Student: What surface of the target does this nanobody cover?

Tutor: A patch of helices and loops, mixing nonpolar and polar side chains, on a cytochrome b5 heme-binding domain-containing protein from Triparma laevis.

Student: The target sequence is: MQLDTLVLGFGLMDWNRLKQSSKDLPQLRGTGLKNYTLEEVRNHKSLHDCWIVLRGVVYNVSAYLAYHPGGSRIIEKFAGEECTEEFDKYHQWVNIEGLVGVLKVGFIAKK

The starting nanobody is: QVQLVESGGGLVQAGGSLRLSCAASGITIDDYVMAWYRQDPGKQRALVARILTPRLTLYDDSVKGRFTISRDNAKNTVHLQMNSLKPEDTAVYYCNAVRYGGSQQYWGQGTQVTVSS

Here is the predicted structure of the unmutated complex.
């Protein structure tokens, strides 16, 4: 394990444990999945309220940020943005649905 | 330099209450995941409560319903309200800050909580 990428309580096993024990990590608060425009997604670009778009799916990754092994830099770059191409460049070996599927908040609306 | 300074620990009878405070300097807690951990002699630190996002708090099962973590960003402080205390809550309690999406982690010096029967 590299020391500068490991923080106590924020490894992959800790993330998996959190996913299994928590009910509303994307903070939907009962609203269900919704359609969003990219303009609406751009309103969610803070570290406390961080959304990204991958393959037309909108994720609230706020709960995941502390667990990301590459640190905040890559996520800060994509906060509030469509990031499919850039994401695939760096994460081609990652099972995305297994990692962040529970963080879905909706989908990008057509037009 | 970053400092986290805990206060509010002490000796209390079982069933009583304590309120721990963590004053932060050198950082703005808005940007950090704030938490309280405990440490028993000879053991690793264990999570007690965490504000993972402004709207998502996590608690160890043993303290749910009795302890409440809160933050006051204007005063740059985090609190742990400890109610219905039990002897098994006796430990040193540490304030912890981890930057959102980063690898920076800070700890306080700890404050002793002792709960007598």
């Amino acid at each position: 394990m590299q020391l500068d990428t490991l923080v106590l309580g924020f490894g992959l096993m800790d993330w998996n444990r959190l996913k299994q024990s928590s009910k509303d990590l994307p903070q939907l608060r009962g609203t269900g999945l919704k359609n969003y425009t990219l303009e609406e997604v751009r309103n969610h670009k803070s570290l406390h309220d961080c959304w990204i778009v991958l393959r037309g799916v909108v994720y609230n990754v706020s709960a995941y940020l502390a667990y990301h092994p590459g640190g905040s830099r890559i996520i800060e770059k994509f906060a509030g943005e469509e990031c499919t191409e850039e994401f695939d460049k760096y994460h081609q070996w990652v099972n995305i649905e297994g990692l962040v599927g529970v963080l879905k908040v909706g989908f990008i609306a057509k037009k | 330099q970053v400092q986290l300074v805990e206060s509010g620990g002490g000796l209390v009878q079982a069933g009583g209450s304590l309120r721990l405070s963590c004053a932060a300097s050198g950082i703005t807690i808005d940007d950090y995941v704030m938490a309280w951990y405990r440490q028993d002699p000879g053991k690793q630190r264990a999570l007690v409560a965490r504000i993972l996002t402004p709207r998502l708090t996590l608690y160890d099962d043993s303290v749910k319903g009795r302890f409440t973590i809160s933050r006051d960003n204007a005063k740059n402080t985090v609190h742990l309200q400890m109610n219905s205390l039990k002897p098994e809550d006796t430990a040193v309690y540490y304030c912890n800050a981890v930057r959102y999406g980063g690898s920076q982690q800070y700890w306080g010096q700890g404050t002793q909580v002792t709960v007598s029967s």

Tutor: Numbering runs sequentially along each chain, not by an antibody scheme. Every structure and binding effect here is computed, not measured.

Student: The first trial combines V33A in CDR1 with L52R and P54S in CDR2. What happens?

Tutor: Computed binding goes down sharply. Originally, binder Val33, Leu52 and Pro54 rest against target Phe10, Ala63 and His48, respectively; the variant cannot be placed reliably. Lost nonpolar packing is a plausible cause, but no substitution is isolated.

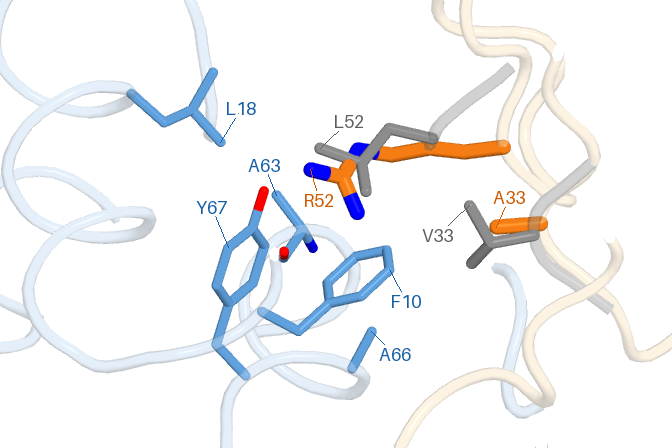
L52R and V33A, overlaid on the earlier pose near target Phe10 and Ala63, with old side chains gray, new ones orange and target residues blue. Only one of the repeated predictions is pictured each time, with dashes for its possible hydrogen bonds; only those that persist from model to model count as bonds in the text.

Student: What about R50N in CDR2 with V98P in CDR3?

Tutor: The pair is predicted to weaken binding greatly. Binder Arg50 and Val98 both meet target Phe10, and the valine also reaches target Val7. No dependable pose remains. Asparagine may be too short, or proline may distort the loop.

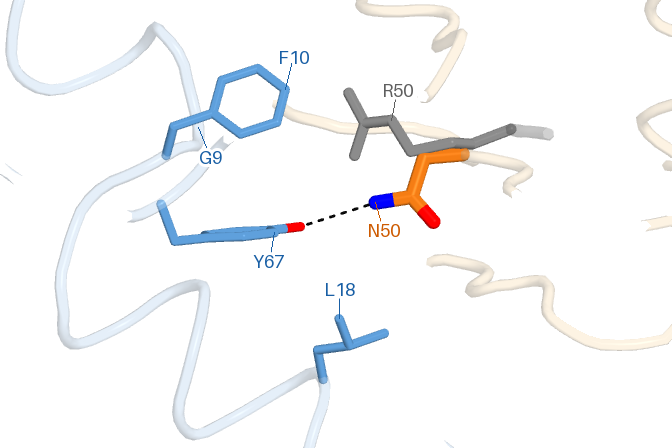
R50N near target Gly9, Phe10 and Tyr67.

Student: And D31N in CDR1 with T53Y in CDR2?

Tutor: That design is less likely to bind, by the model. Binder Asp31 has no consistent partner, whereas Thr53 hydrogen-bonds to target Gln27 and lies against target Ser62. The new contacts are uncertain, though a tyrosine ring could crowd that spot.

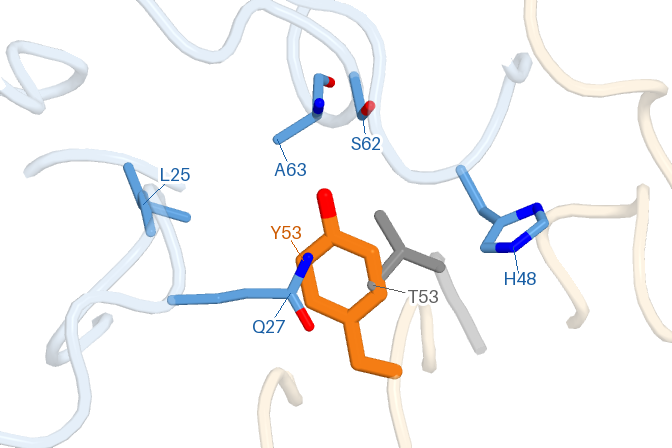
T53Y near target Gln27, Ser62 and Ala63.

Student: How do T53S and P54S fare alongside Y100F in CDR3?

Tutor: Computed binding drops steeply. The serines trim side chains that meet target Gln27, Ser62 and His48, while phenylalanine removes the hydroxyl from a ring lying against target Leu47 and His48. With no trustworthy pose, these effects cannot be separated.

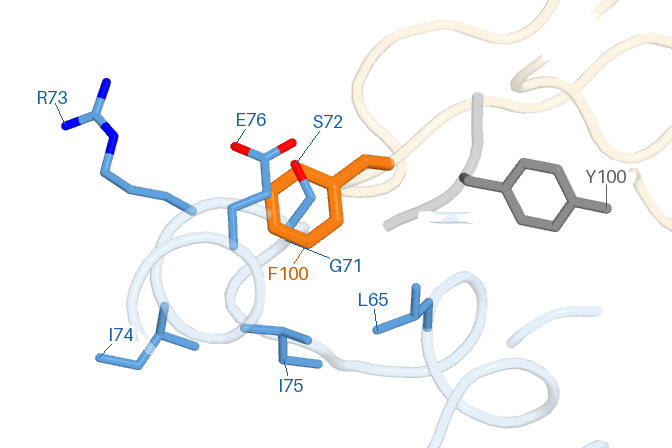
Y100F, overlaid on the earlier pose near target Leu65, Ser72 and Glu76.

Student: What of T53I with Y100A?

Tutor: They are predicted to weaken binding, so the starting design remains the running best. Isoleucine cannot make threonine's hydrogen bond to target Gln27, and alanine has little to offer target Leu47 and His48. Either might matter, but the variant's placement is unresolved.

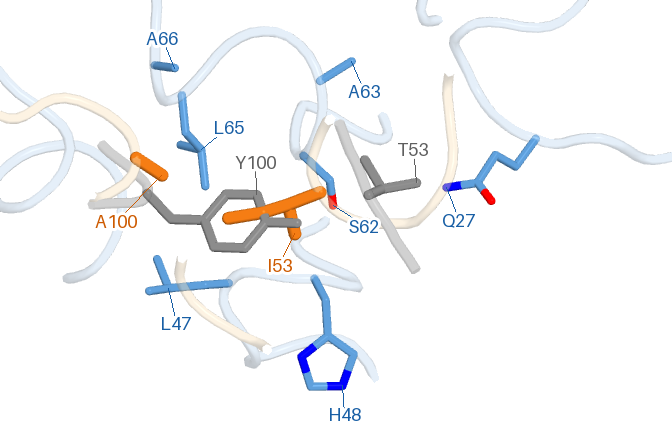
T53I and Y100A near target Gln27, Leu47, His48 and Ser62.

Student: What follows from L52I with G101T in CDR3?

Tutor: Computed binding goes up, and both substitutions enter the running best. Binder Ile52 keeps target Ala63 and adds Leu18. Binder Thr101 trades glycine's backbone hydrogen bonds with target Ser72 for packing against target Leu65, Ser72 and Glu76, plus a hydrogen bond to that glutamate. Binder Tyr100 gains target Leu65 and a backbone hydrogen bond with target Ala66, while framework Trp107 leaves target Leu8. Fuller packing probably helps, though neither substitution alone can take the credit.

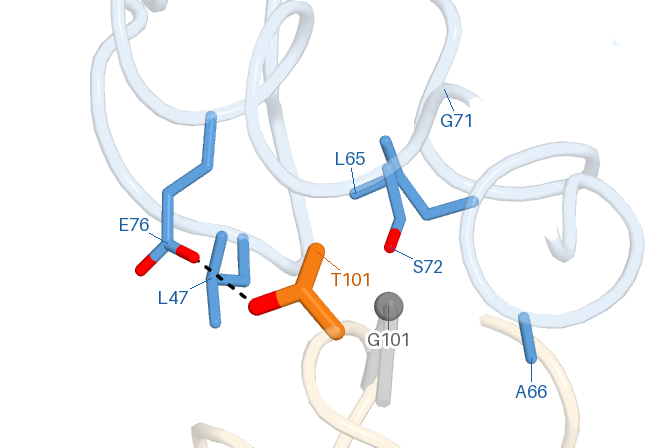
G101T near target Leu65, Ser72 and Glu76.

Student: How about L56V in CDR2 with Y100W?

Tutor: By the model, this variant is far less likely to bind. In the running best, binder Leu56 touches target Leu18 and Leu25, and binder Tyr100 sits against target Leu47, His48 and Leu65. The variant finds no clear pose; tryptophan's broad double ring may fit poorly.

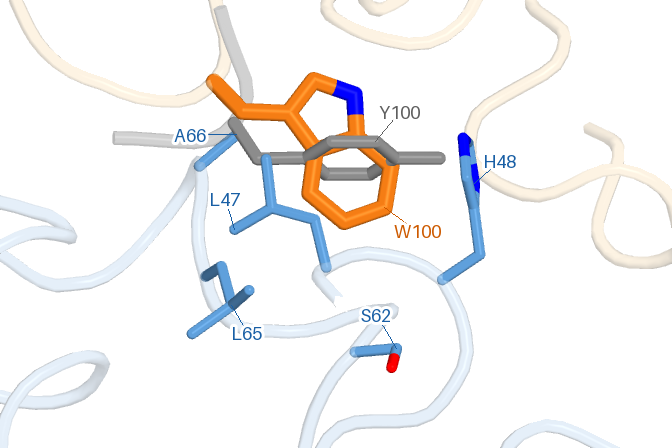
Y100W near target Leu47, His48 and Leu65.

Student: What does R99K, in CDR3, do alone?

Tutor: It is predicted to weaken binding severely. Binder Arg99 forms a salt bridge with target Glu76, and with lysine the complex becomes uncertain. Since the charge is unchanged, arginine's reach or its flat, hydrogen-bonding guanidinium group seems to matter.

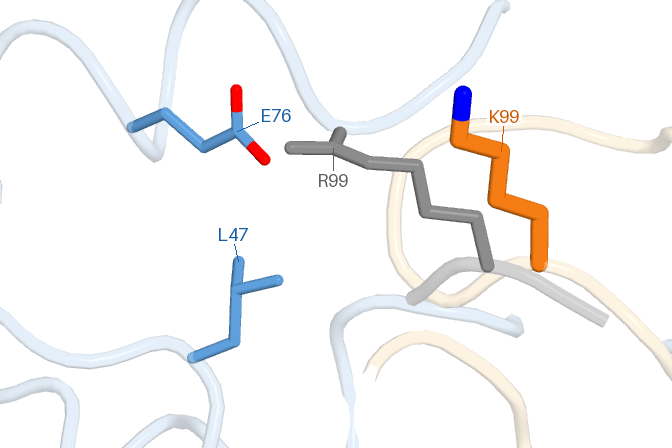
R99K near target Leu47 and Glu76.

Student: And V33T?

Tutor: Computed binding goes down. Binder Val33 presses against target Phe10, whereas threonine only grazes it. The two are similar in shape, so swapping a methyl for a hydroxyl probably makes a poorer partner for the nonpolar ring.

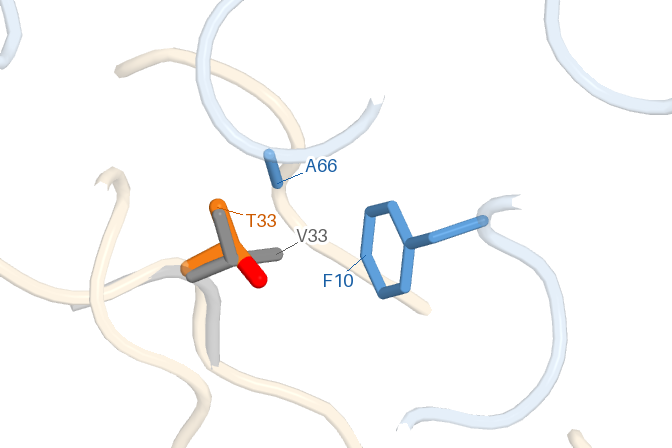
V33T near target Phe10 and Ala66.

Student: What happens with G102L in CDR3?

Tutor: The model rates it less likely to bind. Binder Gly102 only brushes target Ser72; leucine hydrogen-bonds to it through the backbone and leans on target Arg73, while binder Thr101 gains target Leu47. However, binder Asp30 loses its backbone hydrogen bond to target His48, and binder Thr53 leaves target Ala63. Local gains may cost fit in the other loops.

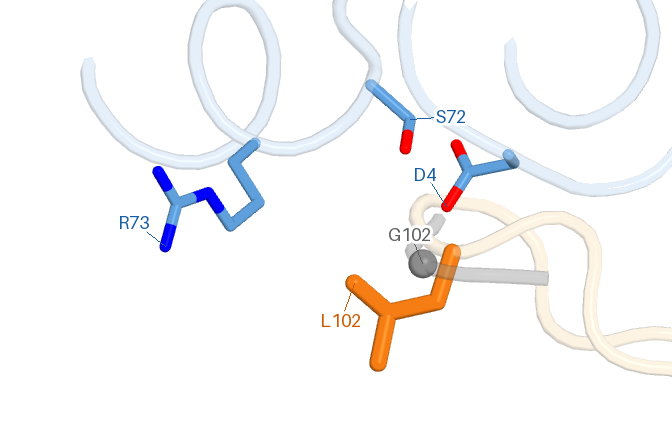
G102L near target Ser72 and Arg73.

Student: How does V33W fare?

Tutor: Computed binding falls a long way. Valine's contact with target Phe10 gives way to no reliable arrangement. Tryptophan is probably too bulky; taken with alanine and threonine, it suggests a preference for something nonpolar and valine-sized.

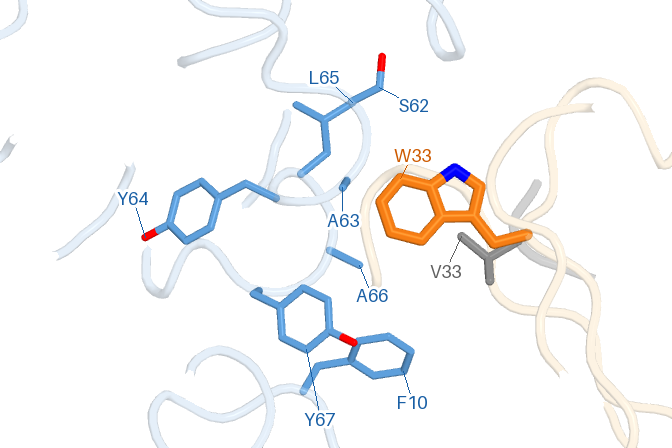
V33W near target Phe10, Ala66 and Tyr67.

Student: What about V98L with T101G?

Tutor: Together they are predicted to weaken binding. Binder Leu98 keeps target Phe10 but loses Val7. Glycine gives up threonine's packing and its hydrogen bond to target Glu76, bonding instead to the backbone of target Leu65. Binder Val33 and Arg50 gain contacts, but binder Thr53 and Tyr100 lose theirs with target Ala63 and Ala66, respectively. This fits a useful role for binder Thr101 without isolating it.

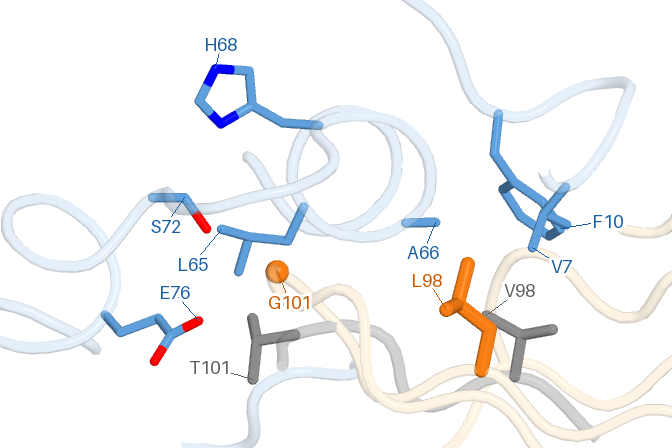
T101G and V98L near target Val7, Phe10, Leu65 and Glu76.

Student: And D30T in CDR1, with T53V and L56V?

Tutor: This design is more likely to bind, by the model, and becomes the running best. Binder Thr30 preserves aspartate's contacts with target His48, although binder Pro54 loses that partner. Binder Val53 keeps target Ser62 and Ala63 and adds Gln27; binder Val56 keeps target Leu25 but releases Leu18. A compact nonpolar residue may suit position 53, but the credit belongs to the trio. L56V's presence here also points toward Y100W as the earlier problem.

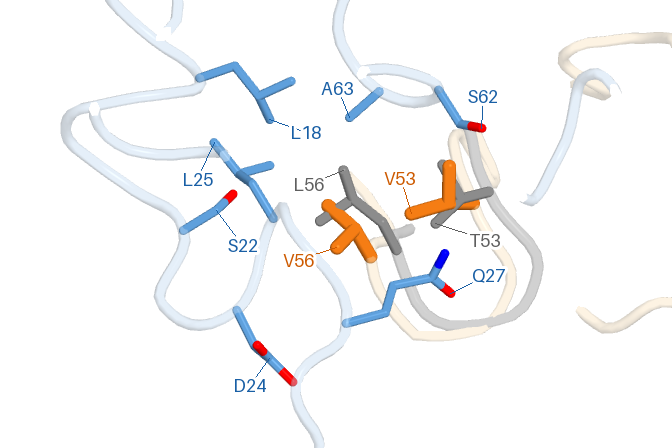
T53V and L56V near target Leu25, Gln27, Ser62 and Ala63.

Student: What does Y100R do?

Tutor: It is predicted to strengthen binding and joins the running best. Like tyrosine, arginine lies against target Leu47, His48 and Leu65 and shares a backbone hydrogen bond with target Ala66. Binder Pro54 gains packing and a backbone hydrogen bond with target Gln27, while binder Thr30 loses its hydrogen bond to target His48. The unchanged local contacts don't explain the gain; perhaps a long, flexible chain lets CDR2 settle.

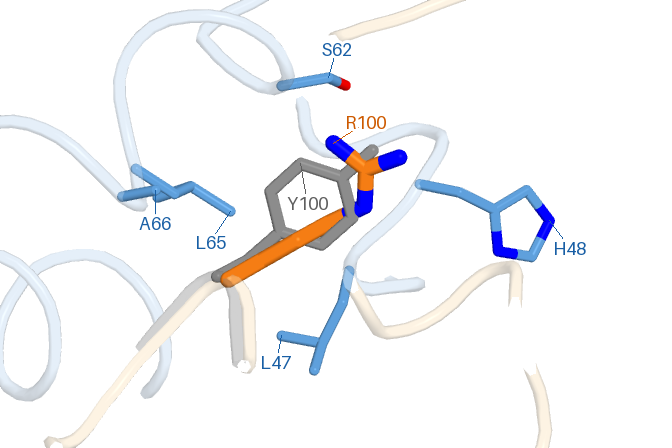
Y100R near target Leu47, His48, Leu65 and Ala66.

Student: How about G102R with Q105H, both in CDR3?

Tutor: Computed binding is about level, so the running best stands. Both old residues merely skim the target. Binder Arg102 now meets target Phe10 and hydrogen-bonds to the target backbone at Ala66 and His68, while binder His105 engages target Thr5 and Val7. Losses elsewhere, including binder Arg99's salt bridge to target Glu76, may cancel these gains.

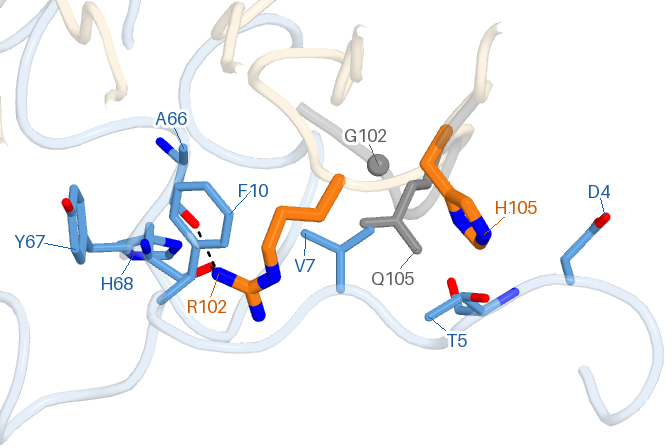
G102R and Q105H near target Thr5, Val7, Phe10 and Ala66.

Student: And R50F?

Tutor: The variant is much less likely to bind, by the model. Binder Arg50 lies against target Phe10, but phenylalanine yields no credible pose, despite the possibility of ring stacking. Arginine's length or charge may be needed, which would also fit the trial containing R50N.

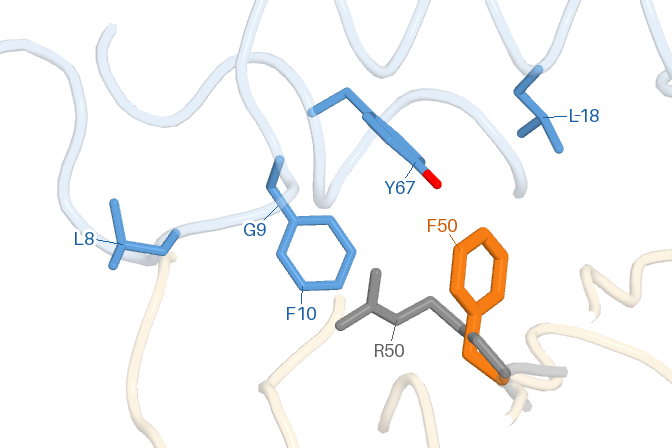
R50F, overlaid on the earlier pose near target Phe10, Leu18 and Tyr67.

Student: Which design is best overall?

Tutor: The one carrying D30T, L52I, T53V, L56V, Y100R and G101T. Its computed binding is far above the starting design's, and its interface is confidently predicted.

Its sequence is: QVQLVESGGGLVQAGGSLRLSCAASGITITDYVMAWYRQDPGKQRALVARIIVPRVTLYDDSVKGRFTISRDNAKNTVHLQMNSLKPEDTAVYYCNAVRRTGSQQYWGQGTQVTVSS

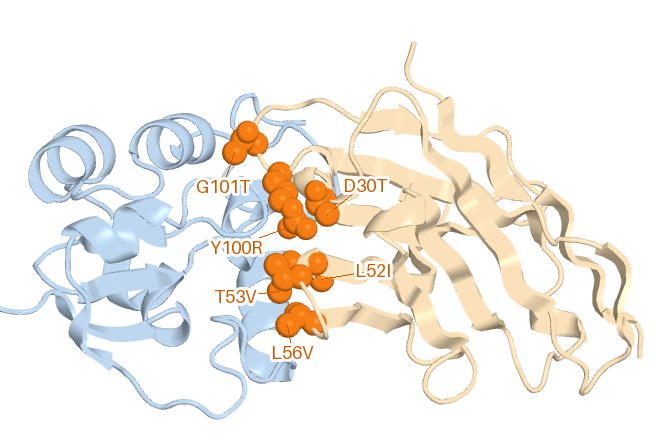
The whole final complex, with the target pale blue, the binder pale orange and side chains that differ from the start as orange spheres.

Student: So what does this target want from a binder?

Tutor: Around target Phe10, the predictions favor binder Val33, Arg50 and Val98. In CDR2, they favor compact nonpolar side chains: Ile52, Val53, Pro54 and Val56 together cover target Leu18, Leu25, Gln27, Ser62 and Ala63. In CDR3, they favor Arg99 and Thr101 as polar partners for target Glu76, and the binder's long Arg100 against target Leu47, His48 and Leu65.

They disfavor a polar or bulky residue at binder position 33, phenylalanine at 50, lysine at 99, leucine at 102 and probably tryptophan at 100. Extra contacts bring no assured gain in computed binding when they displace existing ones.